Nanobody variants against a Clostridium thioredoxin family protein

The target is a thioredoxin family protein from Clostridium, possibly one domain of it. All structures and binding outcomes here are computed predictions, with no assay behind them.

Target sequence: MIKVSVIESIKNLIQDNKLVLLYIYSRQCSVCHALLPKIKFLLKKYPEIKLKVISIDDCTEVAGEFSIFTVPTVMLYINGKEYIRRARFISIEELDKSIERYYKIMFG

Starting nanobody: EVQLVESGGGLVQPGRSLTLSCAASGFSISINGMGWYRQAPGKQRELVAAISGKRLLYADSVKGRFTISRDNAKNSIYLQMNSLRPEDTALYYCAARLLSIGKTYWGQGTQVTVSS

The two are predicted to dock like this:
């Protein structure tokens, strides 16, 4: 059995899937906890998107690897490349519009 | 030209304090993400503390001991490090994410060594 670091696991997910949405939070961030259910509900519209929820408290190297300066931070990766990044004040409506644009191009 | 210049590193004994400074030029720190990261030998670079708007973000390992602060008039950020431990030994980097261009800039780093 080969152990895979947290960073390596996230990178493999991004490479192995067409659409990955990373949600970066911290345990003491109340806004992050309130927003996460709304992100999960939004993603019901986009079944091809894999959601990965990451606590920066569990792996501070994630902040270095993905250039995280605040939480919450949401990133959409398409075929291994970052196309969306939203942080701090995240509008579900604006995020939905941005995701829909890329999703339609890929599947639509 | 965007520049980040760290200073204030050094050799200190465990339990002592040190203040790091980062002077930024070529952009205003007031509207961008700024932070401190560190890298110990053989380890990946990790978050220490970051500031973005009014939000502060600290690694659990430094909460209660380290404080990030910002002085917009001097276009500088600081890291006050109290109760230093040998495991805080690392190269400390100032970093900025410029929202207008979506790019992250790194300073050259300042060494902090905590040893008896």
């Amino acid at each position: 059995m080969i152990k895979v670091s947290v960073i390596e696991s996230i990178k493999n997910l991004i490479q192995d899937n067409k659409l990955v949405l990373l949600y970066i939070y911290s345990r003491q961030c109340s806004v992050c906890h309130a927003l996460l259910p709304k992100i999960k509900f939004l993603l019901k519209k986009y079944p091809e998107i894999k959601l990965k929820v990451i606590s920066i408290d569990d792996c501070t190297e994630v902040a270095g690897e993905f250039s995280i300066f605040t939480v919450p931070t949401v990133m959409l990766y398409i075929n291994g490349k970052e196309y969306i990044r939203r942080a701090r004040f995240i509008s579900i409506e604006e995020l939905d519009k941005s995701i829909e644009r890329y999703y339609k191009i890929m599947f639509g | 030209e965007v520049q980040l210049v760290e200073s204030g590193g050094g050799l200190v004994q465990p339990g002592r304090s040190l203040t790091l400074s980062c002077a930024a030029s070529g952009f205003s720190i007031s509207i961008n993400g700024m932070g401190w990261y560190r890298q110990a030998p053989g380890k990946q670079r990790e978050l220490v503390a970051a500031i973005s708007g009014k939000r502060l973000l600290y690694a659990d390992s430094v909460k209660g001991r380290f404080t990030i602060s910002r002085d917009n008039a001097k276009n500088s950020i600081y890291l006050q490090m109290n109760s230093l431990r040998p495991e805080d030994t690392a190269l400390y980097y100032c970093a900025a994410r410029l929202l207008s261009i979506g790019k992250t800039y790194w300073g050259q780093g300042t060494q902090v060594t905590v040893s008896s």

Numbering is sequential along each chain and follows no antibody scheme. The site centers on the target loop Ser67 to Val71, which includes Phe69 and Thr70. Around it lie a helix bearing Thr60 and Glu61, and two arginines, Arg85 and Arg88. The nanobody meets it mainly with CDR2, CDR3 and its framework. Each variant is made from the incumbent, the best design so far, and compared with it.

The first variant combines A50W in CDR2 with A95V in CDR3, for a large predicted loss. Both alanines rest against target Phe69, and the variant has no reliable placement. The larger side chains probably crowd that ring, though their effects cannot be separated.

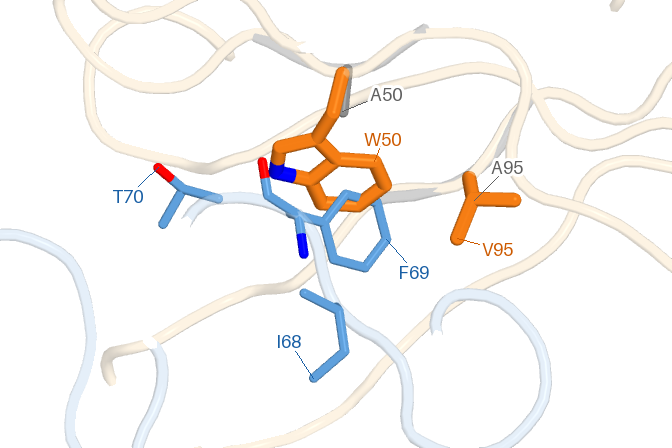
A50W and A95V overlaid on the earlier pose by target Ile68, Phe69 and Thr70, with old side chains gray, new ones orange and target residues blue. Throughout, dashed lines are the polar contacts of just the one model drawn; the discussion ignores those that don't recur across predictions.

With G33I in CDR1 and T104H in CDR3, predicted binding is much weaker. Binder Gly33 only grazes target Phe69, while Thr104 lies against it and hydrogen-bonds to target Ser67. No dependable pose emerges, and histidine may be unable to reproduce threonine's compact fit.

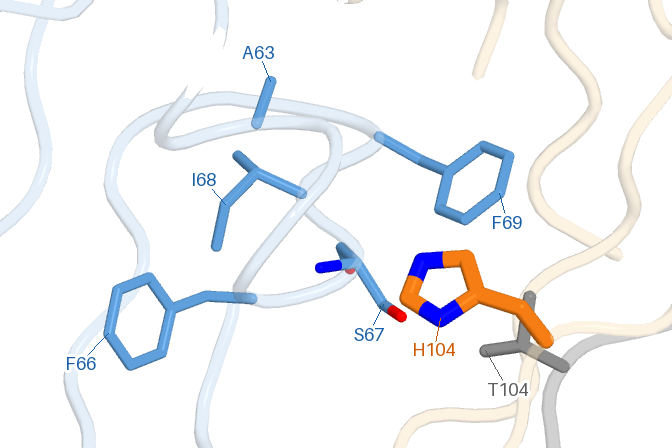
T104H overlaid on the earlier pose near target Ser67 and Phe69.

The CDR2 pair S52G and R55L is strongly disfavored by the calculation. Binder Ser52 touches target Thr70, and Arg55 leans on target Arg88 while hydrogen-bonding to the backbone of Val71. Neither replacement has a polar side chain, which may explain why the complex becomes uncertain.

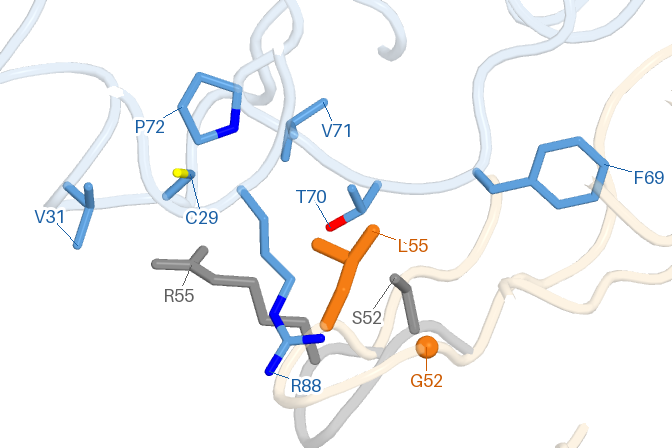
S52G and R55L overlaid on the earlier pose near target Thr70, Val71 and Arg88.

L57M alone, in CDR2, is predicted to diminish binding. The leucine sits against target Thr70 and Val71, whereas the methionine variant cannot be placed reliably. Both residues are hydrophobic, so leucine's branched shape seems to matter.

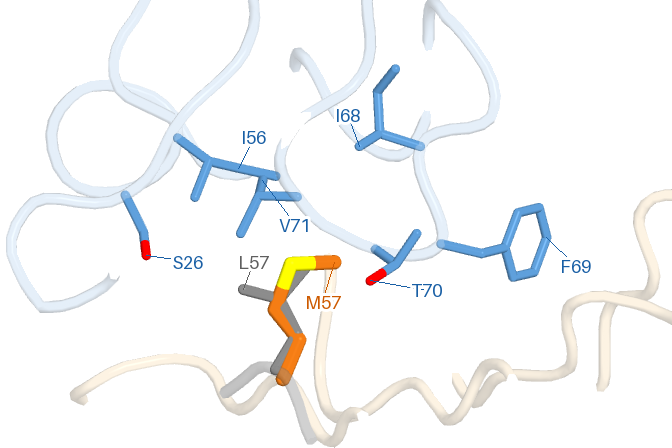
L57M beside target Ile56, Thr70 and Val71.

L57V gives a large predicted loss. Valine is branched but shorter, and may not reach target Thr70 and Val71 as leucine does. Its pose is unresolved, and the starting design remains the incumbent.

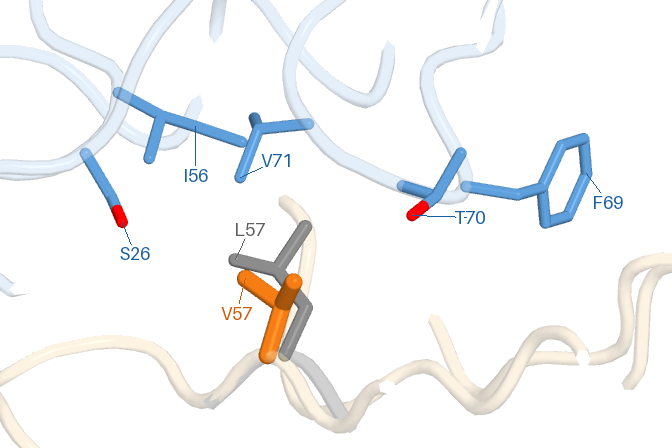
L57V with target Ile56, Thr70 and Val71.

S52Q brings a predicted gain and becomes the incumbent. Glutamine contacts target Thr70 just as serine does. Its longer polar side chain might fit that surface better in this background, but the contacts do not explain the difference.

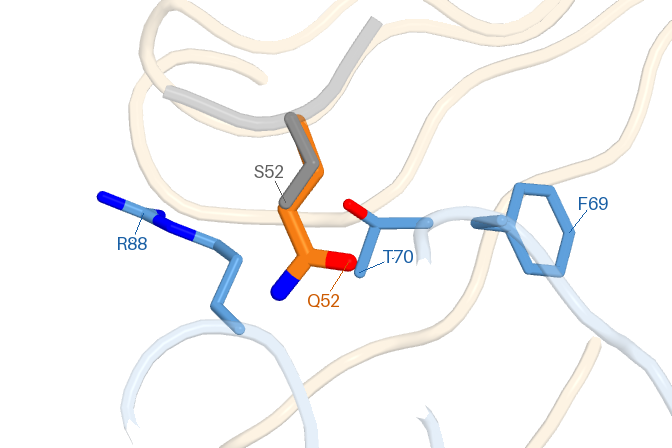
S52Q near target Phe69, Thr70 and Arg88.

Adding G33D and R55I makes predicted binding far weaker. Isoleucine cannot supply the hydrogen bond from binder Arg55 to the backbone of target Val71, and aspartate introduces a charge near target Phe69. Without a trustworthy pose, neither mutation can be singled out.

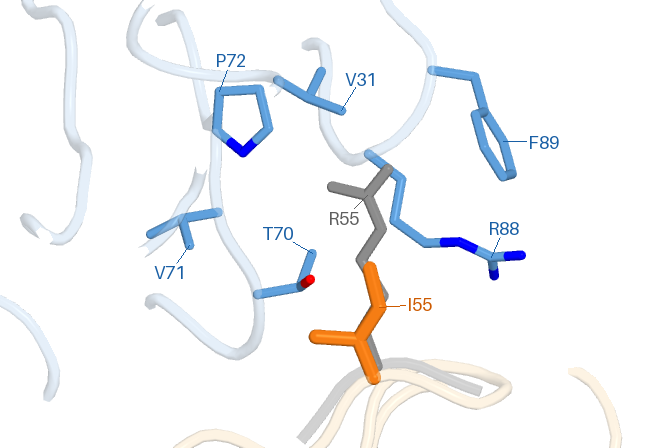
R55I overlaid on the earlier pose near target Val71 and Arg88.

I51L with R55S, both in CDR2, is favored by the calculation, and both are carried forward. Binder residue 51 only brushes target Phe69 before and after. Ser55 trades arginine's contacts with target Val71 and Arg88 for a hydrogen bond to target Thr70. Keeping a polar link while removing a positive charge beside Arg88 plausibly helps, although I51L may contribute.

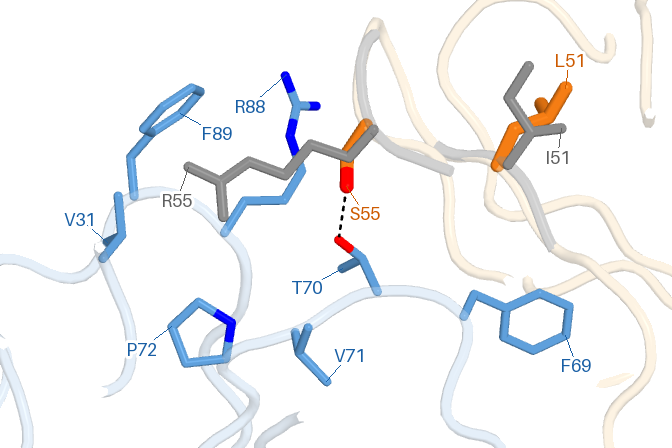
I51L and R55S with target Phe69, Thr70, Val71 and Arg88.

Q52W with A95L is predicted to diminish binding sharply. In the incumbent, Gln52 touches target Thr70 and now also Arg88, while binder Ala95 meets target Phe69. The variant finds no convincing arrangement, perhaps because the added bulk keeps the target loop from seating.

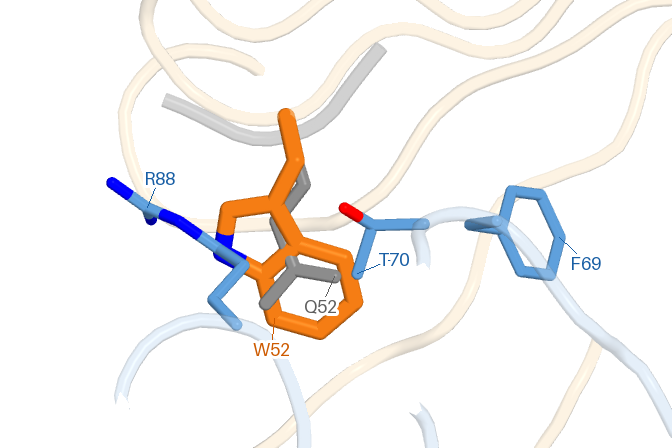
Q52W overlaid on the earlier pose by target Phe69, Thr70 and Arg88.

For A59D, at the end of CDR2, the predicted loss is large. The alanine makes only glancing contact with target Thr60, so lost packing hardly explains the uncertain pose. Repulsion is possible, since binder Glu46 and Asp60 already lie near target Glu61 and Asp57, respectively.

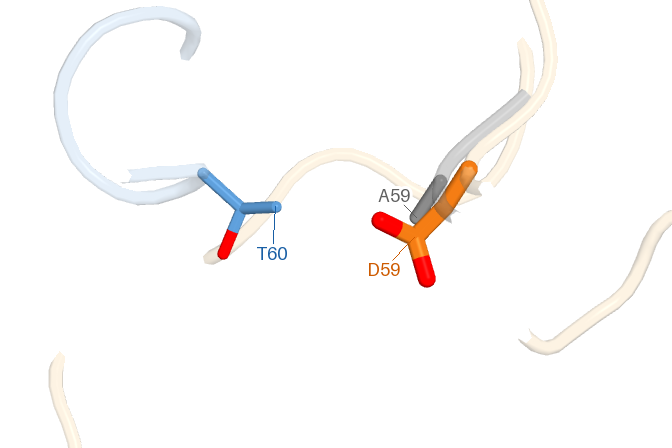
A59D next to target Thr60.

The calculation strongly disfavors S55D with T104I. These mutations remove two binder hydroxyls, at positions that hydrogen-bond to target Thr70 and Ser67, and no reliable complex results. Neither a charged aspartate nor an isoleucine side chain can donate such a bond, which may be the cost.

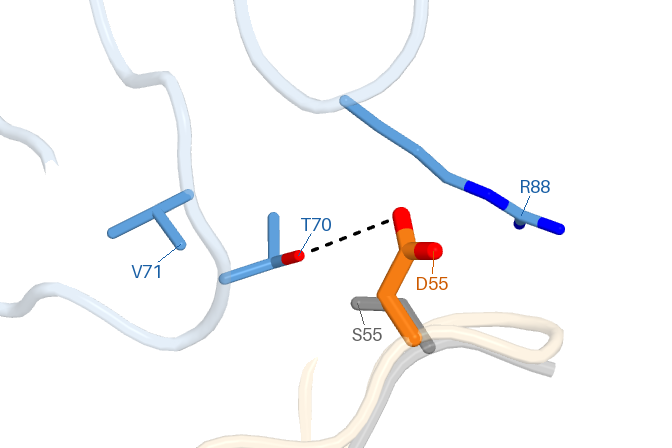
S55D near target Thr70, Val71 and Arg88.

G33V with L57R leaves predicted binding much weaker. The incumbent's Leu57 nestles against target Ile56, Thr70 and Val71, a largely nonpolar patch that probably suits arginine poorly. Valine could also crowd target Phe69, but the variant's placement is too doubtful to tell.

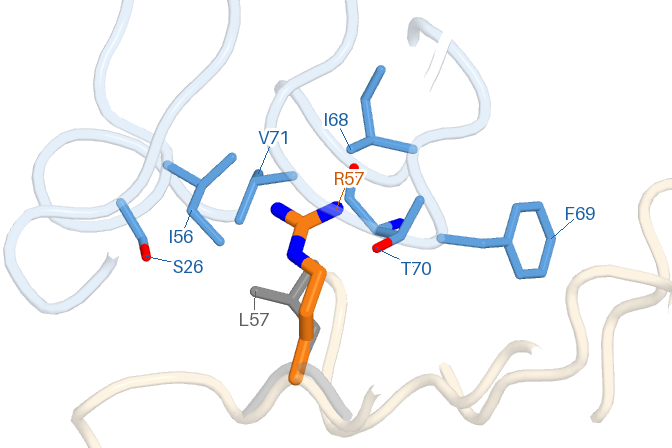
L57R overlaid on the earlier pose by target Ile56, Thr70 and Val71.

G33D with Q52S is predicted to boost binding, and this variant takes over as incumbent. Binder Asp33 rests against target Phe69, which glycine hardly reaches. The restored Ser52 keeps its contact with target Thr70 and hydrogen-bonds to target Arg88 through both backbone and side chain. Those bonds are absent from the starting design, so replacing binder Arg55 may have made Arg88 accessible. G33D also appears in the earlier loss with R55I, a reminder that a paired result does not judge either mutation alone.

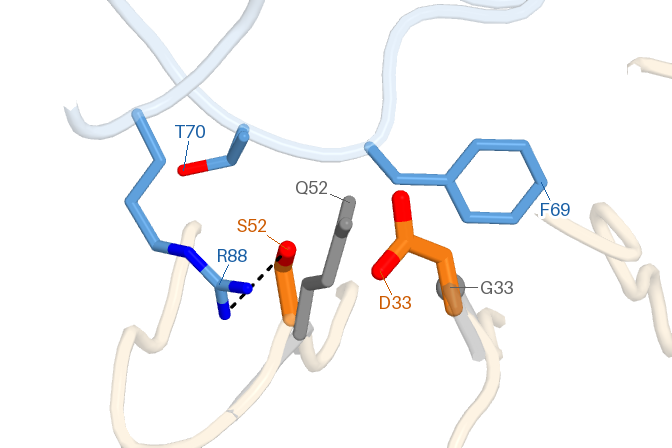
G33D and Q52S with target Phe69, Thr70 and Arg88.

S28T in CDR1 and R97W in CDR3 produce a large predicted loss. Binder residue 28 has no lasting target contact in either form. Trp97 touches target Phe69 and Arg85 as arginine does, and even removes a close pairing of positive charges. The contacts leave this result unexplained.

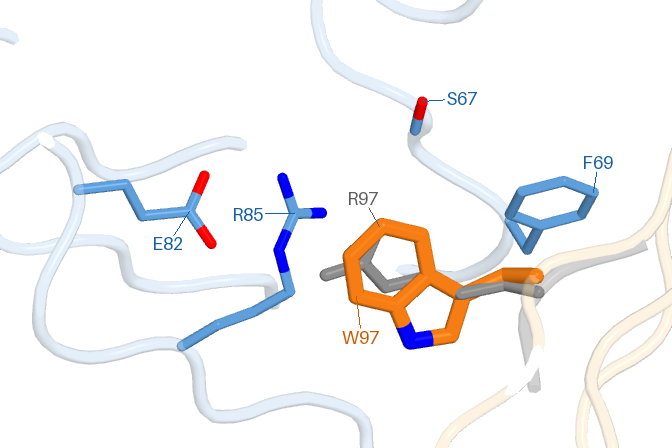
R97W among target Phe69, Glu82 and Arg85.

Predicted binding is far weaker with L57Y and T104R. Tyrosine puts a rigid ring where leucine fits target Thr70 and Val71, and arginine puts a long charged chain where threonine bonds to target Ser67. Either could account for the lack of a settled pose.

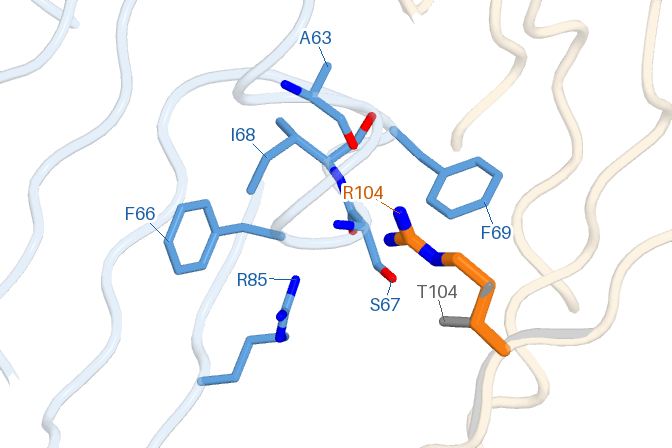
T104R overlaid on the earlier pose near target Ser67, Phe69 and Arg85.

S52W with T104D is disfavored by the calculation. The pose shifts, and binder Trp52 spreads over target Ile56 and Ile68 through Val71, hydrogen-bonding to the backbone of Phe69. Binder Asp33 leaves Phe69 for a hydrogen bond to target Thr70 and a salt bridge with target Arg88. In exchange, binder residues 52 and 104 lose their bonds to target Arg88 and Ser67, and binder Tyr37 leaves target Ala63 and Gly64. The new contacts apparently do not repay those given up.

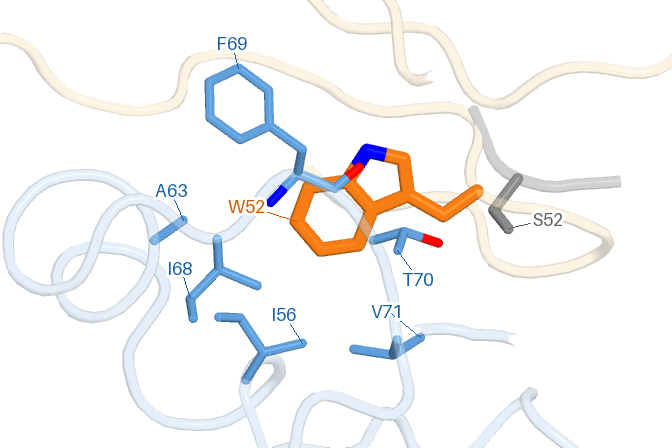
S52W, with the old binder overlaid on the new pose, near target Ile56, Phe69 and Thr70.

L57M with R97M is predicted to diminish binding greatly. Flexible methionines replace the leucine on target Thr70 and Val71 and the arginine on target Phe69 and Arg85, leaving the placement uncertain. L57M alone is unfavorable in the starting background, and R97M may add to that cost.

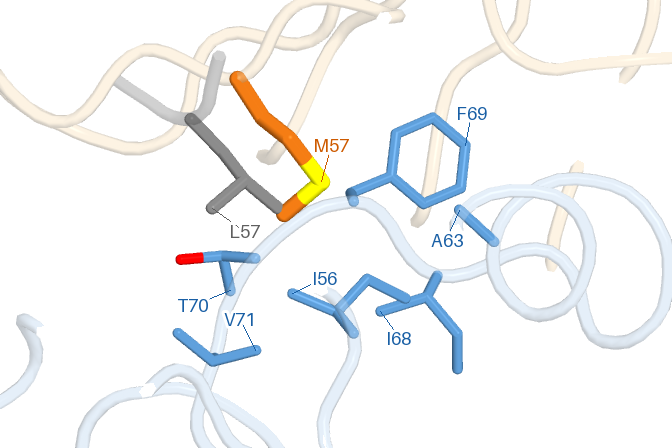
L57M near target Ile56, Thr70 and Val71.

S52Y with A95I gives a large predicted loss. Tyrosine is unlikely to preserve serine's short hydrogen-bonding geometry with target Arg88, and isoleucine adds bulk against target Phe69. There is no dependable pose to show which matters more.

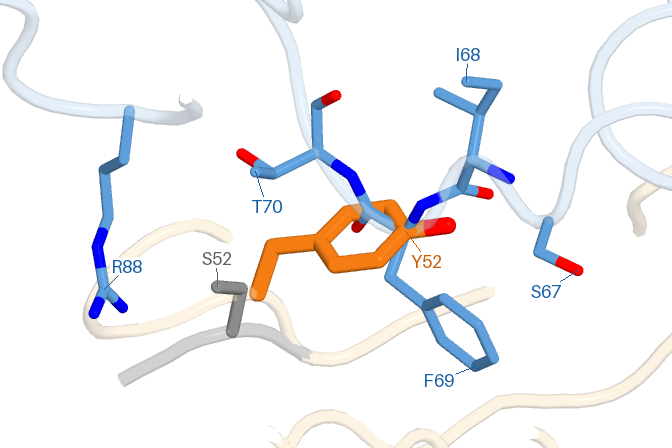
S52Y overlaid on the earlier pose by target Phe69, Thr70 and Arg88.

The best design overall carries G33D, I51L and R55S, with position 52 back at serine. Its modelled interface is confident, and its predicted binding is much stronger than that of the start.

Final nanobody: EVQLVESGGGLVQPGRSLTLSCAASGFSISINDMGWYRQAPGKQRELVAALSGKSLLYADSVKGRFTISRDNAKNSIYLQMNSLRPEDTALYYCAARLLSIGKTYWGQGTQVTVSS

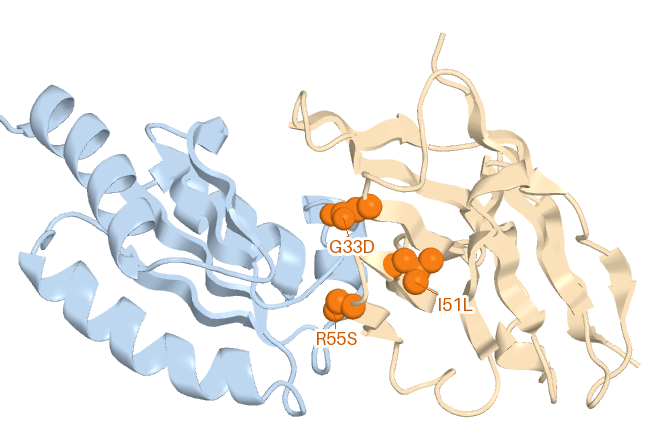
The final complex, with the target pale blue, the binder pale orange and side chains that differ from the start as orange spheres.

The predictions favor a binder that fits closely around target Phe69, using small alanines at 50 and 95 alongside Asp33, Tyr37 and Arg97. They favor leucine at binder position 57 against target Thr70 and Val71, where even methionine or valine alone costs predicted binding. Short hydroxyl side chains suit the polar rim, with binder Ser52, Ser55 and Thr104 bonding to target Arg88, Thr70 and Ser67, respectively, though this evidence comes from paired mutations. The best design also keeps the framework contacts of Gln44, Glu46 and Leu47 with the target helix.

The calculation disfavors aspartate at binder position 59. It also disfavors every tested combination that enlarges residue 50 or 95, puts an aromatic ring at 52, places a branched hydrophobic side chain at 33 or 55, or replaces Arg97 or Thr104.